User: A site made mostly of strands and short loops poses a chemical problem: a binder must displace water from both polar backbone groups and oily side chains, and offer each something in return. My target is Jumonji domain containing 8 from Neognathae, possibly just one domain of it, and I have a 79-residue minibinder.

Target: MEQLNGAVAFGIAGSGSGVPFHWHGPGYSEVIFGRKRWFLYPPDKTPHFHPNETTLAWLHHTYPALPLAERPLECTLRPGEVLYFPDRWWHATLNLDTSVFISTFLG

Starting binder: DEKEKAKEIIKEDIKIAKSLFFQLVDLVQSENMDEEEFESIADELLKYQPRIARIAKKHGIKLDEPQEKGGLMFHIDFR

The two are predicted to dock like this:
Amino acid sequence: MEQLNGAVAFGIAGSGSGVPFHWHGPGYSEVIFGRKRWFLYPPDKTPHFHPNETTLAWLHHTYPALPLAERPLECTLRPGEVLYFPDRWWHATLNLDTSVFISTFLG
Amino acid sequence: DEKEKAKEIIKEDIKIAKSLFFQLVDLVQSENMDEEEFESIADELLKYQPRIARIAKKHGIKLDEPQEKGGLMFHIDFR
């Protein structure tokens, strides 16, 4: 993750796609077009997920059975909004539409 | 050799994808965005992820840039 310091990533992804739970250094993300749903956990609260499971599959099969204490922080990012992900926070994403997005990694 | 030629093809494909992405950025930020033009550019851009992945896999090339399943992600260094 050190090679992402000061870097900007950009992309487009289709509805239903996303990145499963993972963590890296801090940054912020914005959506220019579409909607992207985020699920987050602090570093000391490891999410319950299957490593090869897509975020969509996790949302349908694992998420509904989570105890209240194991529910993630959630938000849906829309154009004009910025999400800050702190250092080592777990996060997963799910595109609700075809989304055009940019992320900046602060390191 | 064939591996080095494949790397150059991937580099060119990434350059084209970057151009299409910036066209999409300009389009979605424009007044009265043309939805047909957006869909056309987006459809073309999305073809590059499976194309690049297929070429890389065929020739044992490790992609250093992050890839989002069902989409494309490109690293831009603005420094």

Expert: The binder meets this site with two helices, a strand and adjoining loops. All structures here are computed, so every effect on binding is a prediction rather than a measurement.

User: The first trial is E68->F. The binder's loop glutamate touches target G18, V19 and F101, forms a salt bridge with K36 and hydrogen-bonds to N95. Might this change weaken binding?

Expert: Not weaker, just about equivalent in the predictions, so the starting design remains the template, the best so far. F68 rests on target A13 and V19, and that nonpolar contact may offset the lost polar bonds.

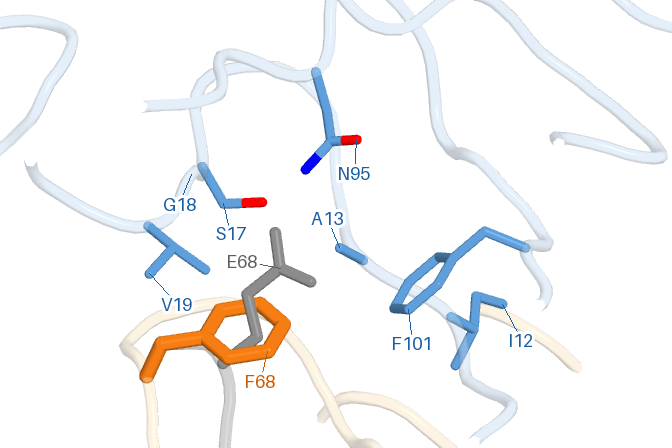
E68->F near target A13, V19, N95 and F101, with the old side chain gray, the new one orange and target residues blue. Each close-up shows one of several predicted models, with close polar atoms joined by dashes; a bond that most other predictions lack is treated as absent in the text.

User: In the binder's second helix, F38 lies against target F33 and V100, and L45 against target I12. Does F38->Q + L45->N compromise binding relative to the template?

Expert: Yes, it compromises predicted binding, and no reliable bound arrangement emerges. Polar amides probably cover these oily residues poorly, though neither change can be blamed alone.

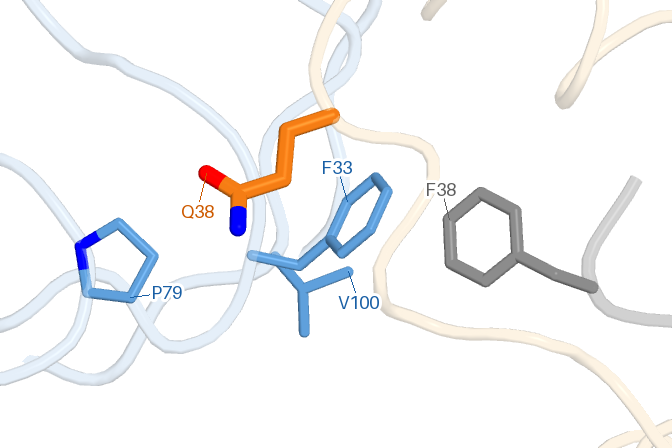
F38->Q, overlaid on the earlier pose, near target F33, P79 and V100.

User: F21, in the binder's first helix, sits on target F10, G11 and V100. Would you keep F21->V or drop it?

Expert: Drop it; modelled binding suffers, and the binder's placement becomes uncertain. Valine is hydrophobic but probably too short to span the surface the ring covers.

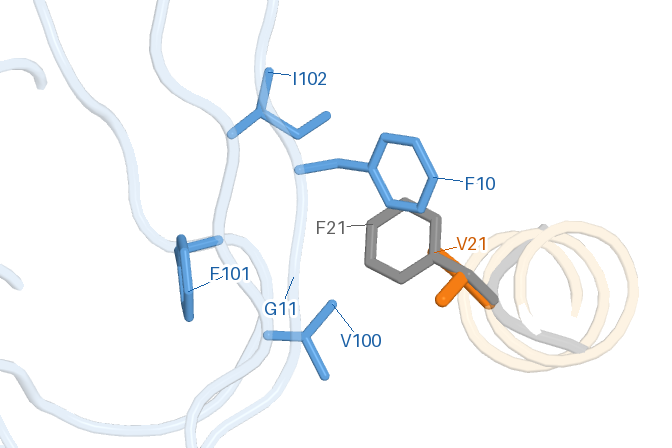
F21->V, overlaid on the earlier pose, near target F10, G11 and V100.

User: Binder L24, in the first helix, grazes target I12, while binder L72, in the strand, makes a backbone hydrogen bond with it. What happens to binding with L24->F + L72->K?

Expert: It is predicted to go down, with no dependable structure to show why. A bulkier ring might crowd target I12, or lysine might bring charge too near it.

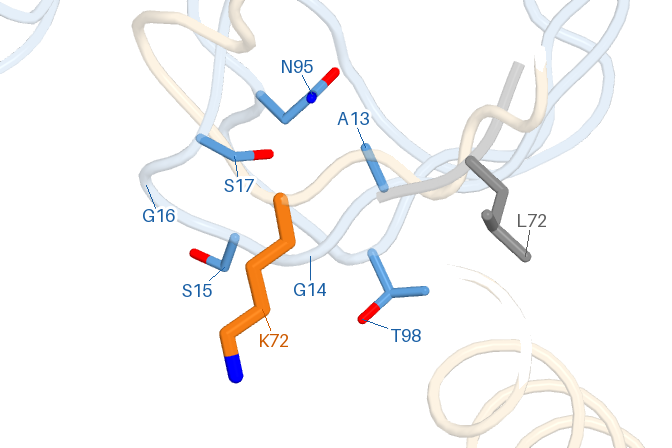
L72->K, overlaid on the earlier pose, near target A13, G14, S17 and N95.

User: M73, on the binder's strand, touches target A9 and F101. Does binding get worse or better with M73->H?

Expert: Most likely neither, by the predictions, so the template stands. H73 keeps target A9 but not F101, and binder G70 loses its backbone bond to target G14. The position seems able to accept some polarity.

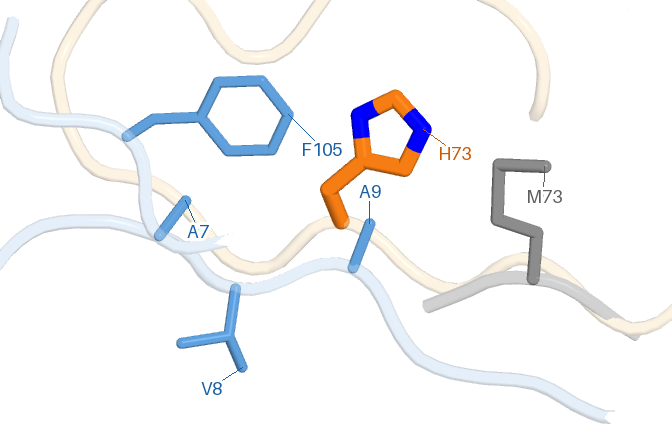
M73->H near target A7, A9 and F105, with the old binder overlaid on the new pose.

User: Returning to the binder's ring over target F10, G11 and V100, I wonder whether F21->Q makes a weaker binder.

Expert: Yes, it is predicted to be weaker, and it has no clear seat on the target. Glutamine reaches further than valine, so reach alone seems insufficient; the patch probably prefers a broad nonpolar face.

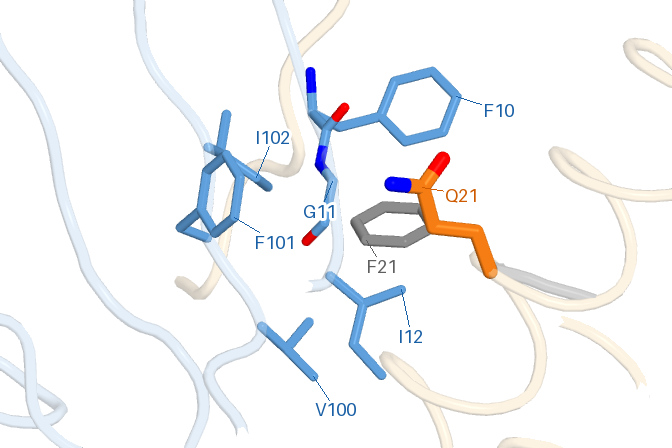
F21->Q, overlaid on the earlier pose, near target F10, G11 and V100.

User: K18, in the binder's first helix, leans on target F10. Does K18->Y compromise binding?

Expert: No, it's a predicted improvement and becomes the template. Y18 still touches target F10, plausibly fitting it better as an uncharged ring. Binder F22 gains contact with target I102, while binder M33, L46 and G70 lose their respective links to target F33, I12 and G14.

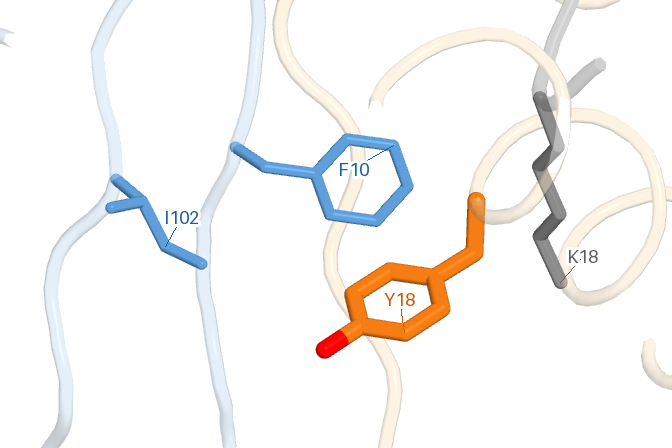
K18->Y beside target F10 and I102.

User: Binder Y18 and F21 now share target F10, with F21 also reaching target G11, V100, F101 and I102. Would you keep Y18->H + F21->M?

Expert: Drop it; computed binding suffers badly, and no trustworthy complex forms. Histidine is smaller and more polar, and methionine has no ring, so either or both could undo the packing around target F10.

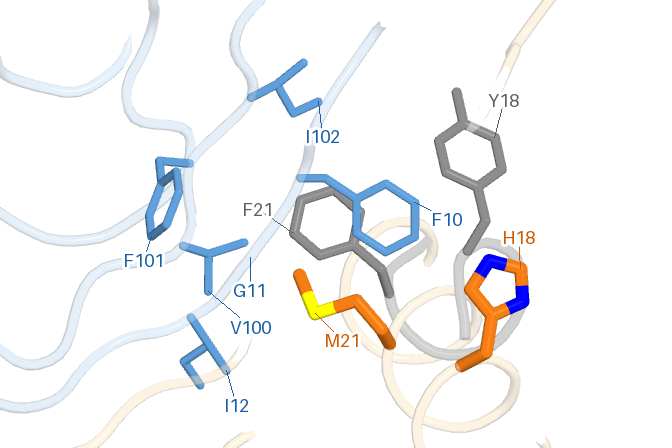
Y18->H + F21->M near target F10, V100, F101 and I102.

User: On the binder's strand, M73 now touches target F101, and D77 brushes target G6 and A7. What happens with M73->Q + D77->N?

Expert: Predicted binding stays about level, and the template is unchanged. Q73 lies against target A9 and F101, while N77 only skims target N5 and A7. Neither substitution appears to disturb much.

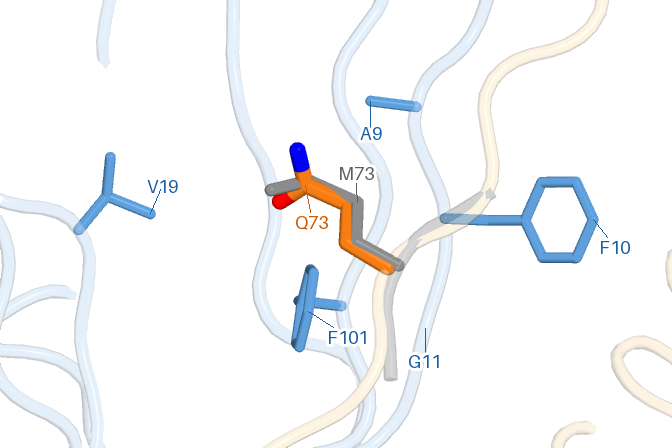
M73->Q near target A9, F10 and F101.

User: And with M73->Q alone, at that same contact with target F101, is binding worse or better?

Expert: Most likely neither, as modelled. Q73 again touches target A9 and F101, so its methylene groups may stand in for methionine's. The comparison also suggests that binder D77's charge matters little. The template keeps M73.

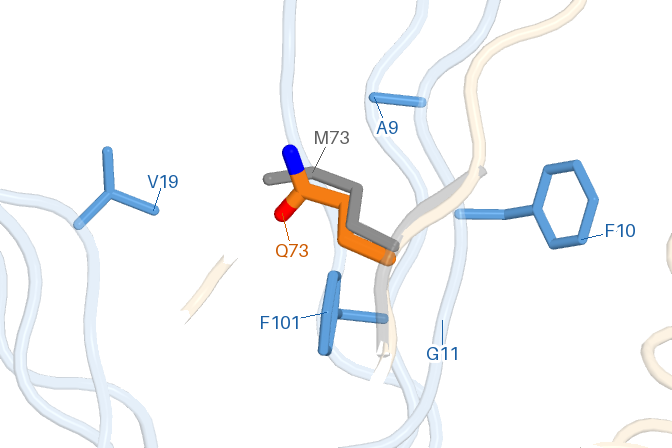
M73->Q alone, near target A9, V19 and F101.

User: Might E68->K + F74->D weaken binding? Binder E68 touches target A13, G18, V19 and F101 and bonds to K36 and N95. Binder F74, in the strand, both rests on target F10 and hydrogen-bonds to its backbone.

Expert: Yes, the prediction is a weaker binder that sits differently. K68 has no lasting contact, and D74 only grazes target A7 and V8. Lysine may repel target K36, and aspartate is a poor partner for an aromatic ring, but their effects aren't separated.

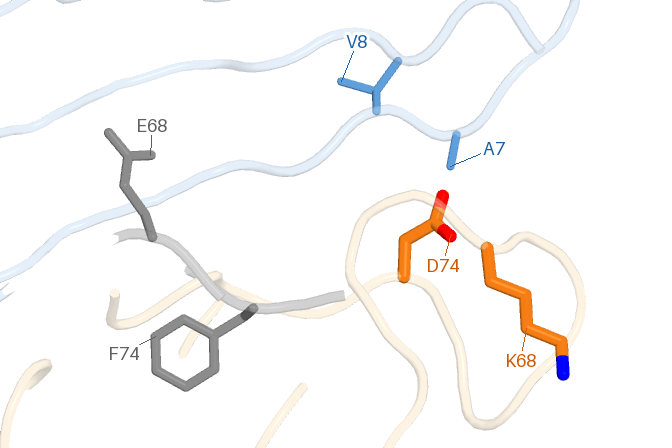
E68->K + F74->D with target A7 and V8, the old binder overlaid on the new pose.

User: Does Y18->P, replacing the binder's tyrosine on target F10, compromise binding?

Expert: Yes, severely in the predictions, leaving no credible placement. Proline removes the aromatic ring and lacks the backbone NH that a helix uses, so it may also distort the helix carrying binder F21.

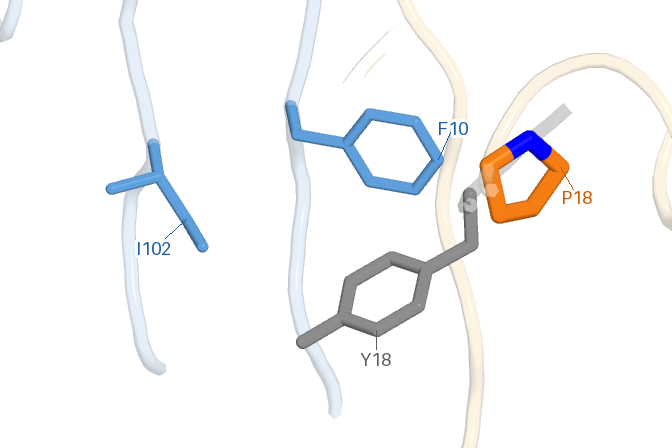
Y18->P beside target F10 and I102.

User: Binder E65, in a loop, has no stable target contact, and G71, in the strand, only brushes target I12, A13 and S17. Would you keep E65->L + G71->V or drop it?

Expert: Keep it; predicted binding improves greatly, making this the template. V71 nestles against target A13, S17 and G18, while L65 still has no steady partner. Binder G70's backbone now bonds to target G14 and S17, binder E68 trades target A13 and G18 for P20, and binder F38 leaves target I12. Valine plausibly fills a gap and stiffens the strand, although the gain belongs to the pair.

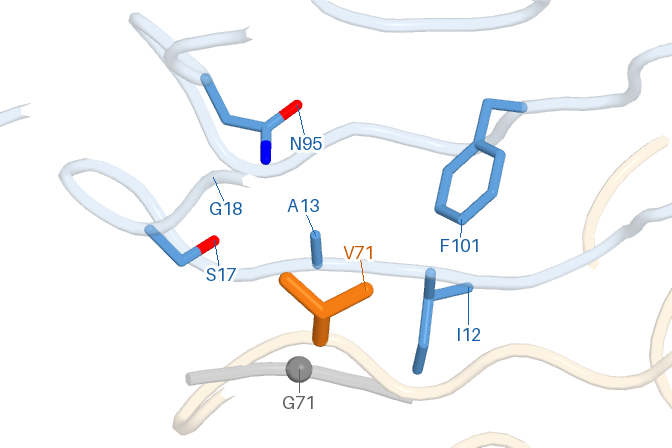
G71->V near target A13, S17 and G18.

User: With binder V71 on target A13, S17 and G18, and binder F74 paired with target F10, what happens with V71->T + F74->L?

Expert: Modelled binding goes down, and the binder shifts. T71 moves to target A9 and F101, L74 pairs with target V8, and binder G70 loses its bond to target G14. The strand appears to slip out of register, perhaps because the valine, the ring or both help fix its alignment.

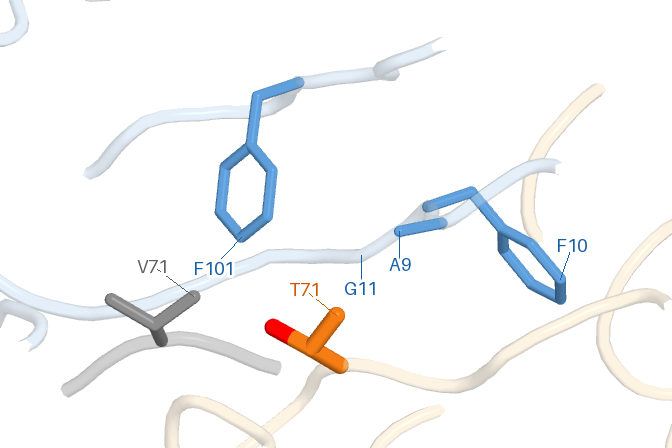
V71->T near target A9, F10 and F101, with the old binder overlaid on the new pose.

User: Binder F38 touches target V100, and binder L72 meets target I12 through both side chain and backbone. Is binding worse or better with F38->L + L72->Y?

Expert: Neither is expected, so the template stays. L38 has no steady contact, and Y72 keeps just the backbone bond. Binder L24 and L45 close in on target I12, with L24 also reaching target V100, so neighbouring leucines may compensate.

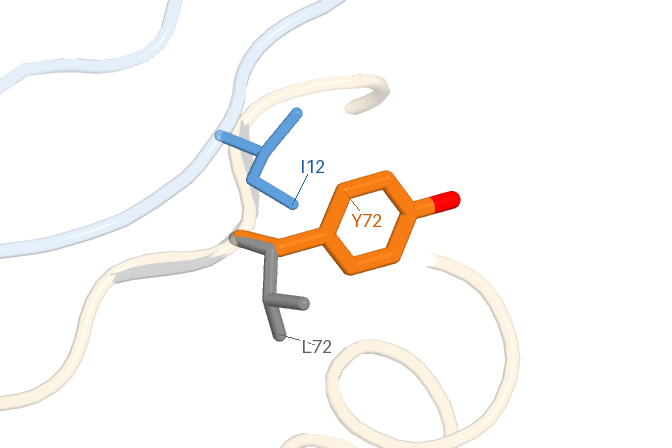
L72->Y beside target I12.

User: P50, in the binder's second helix, makes no regular target contact, while binder F74 holds target F10 by ring and backbone. Could P50->E + F74->L make a weaker binder?

Expert: Yes, far weaker by prediction, with a shifted position. L74 still touches target F10 but loses the backbone bond, and binder G70 loses its bond to target G14, despite new contacts from the second helix. Both trials containing F74->L disturb strand pairing, which implicates the ring without isolating it.

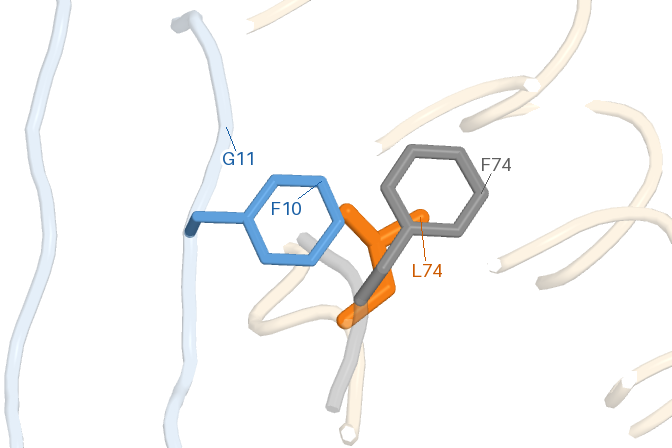
F74->L beside target F10 and G11.

User: Does Y18->M, at the first helix's contact with target F10, compromise binding relative to the template?

Expert: Yes, computed binding falls sharply. M18 still touches target F10, binder H75 moves from target A9 to A7, and binder R79 gains target N5. These contacts don't explain so large a loss, though a flexible chain may support the target's ring less well than tyrosine does.

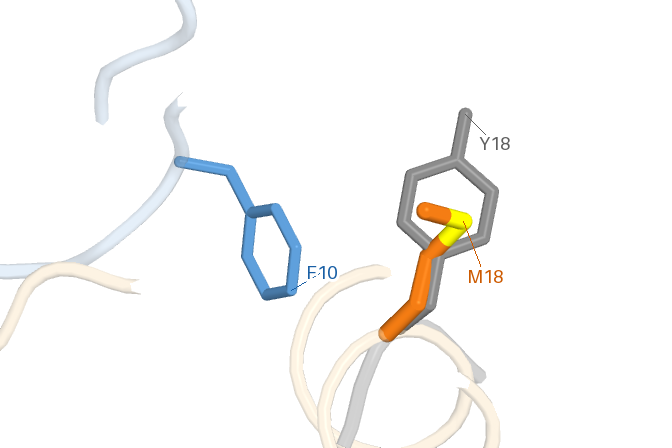
Y18->M beside target F10.

User: I14, in the binder's first helix, touches target F10, and binder E68 now rests on target V19 and P20. Would you keep I14->L + E68->A?

Expert: Keep it; predicted binding improves, and it becomes the template. L14 only grazes target F10, and A68 retains target V19. Binder L24, P66 and H75 gain contacts with target I12, V19 and F105, respectively. The pair may let the interface settle more closely, but neither change is tested alone.

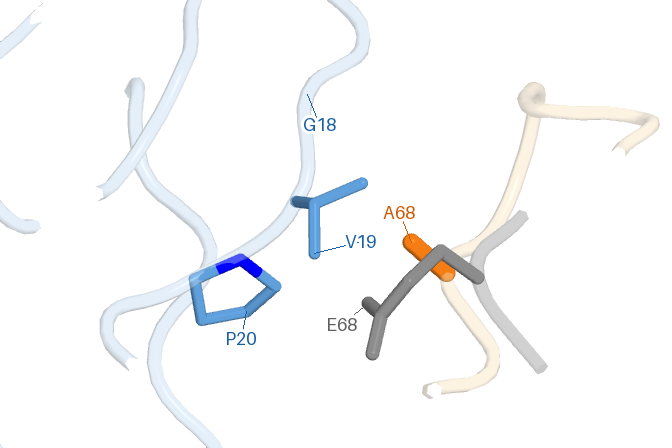
E68->A near target G18, V19 and P20.

User: Which design comes out best overall?

Expert: The one carrying I14->L + K18->Y + E65->L + E68->A + G71->V. It is predicted to bind far better than the start, with a confidently modelled interface.

Final binder: DEKEKAKEIIKEDLKIAYSLFFQLVDLVQSENMDEEEFESIADELLKYQPRIARIAKKHGIKLDLPQAKGVLMFHIDFR

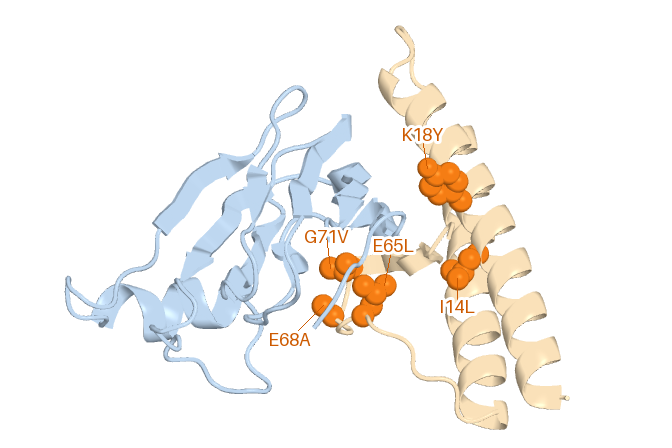
The whole final complex, with the target pale blue, the binder pale orange and side chains that differ from the start as orange spheres.

User: What does this target want from a binder?

Expert: The predictions favor a well-aligned strand beside an aromatic cluster. Binder G70, L72, F74, I76 and F78 pair through their backbones with target G14, I12, F10, V8 and G6, respectively. Binder Y18, F21 and F74 gather around target F10, with F21 extending to target V100, F101 and I102. Single changes support tyrosine at binder position 18 and phenylalanine at 21; the case for phenylalanine at 74 rests on paired changes.

Near target A13 through V19, the predictions favor compact nonpolar side chains, valine at binder position 71 and alanine at 68, though each arrives with a second change. The starting salt bridge appears dispensable, and binder position 73 tolerates glutamine or histidine.

They argue against giving up the rings around target F10, placing proline at binder position 18, making positions 38 and 45 polar together, and making changes that pull the strand out of register.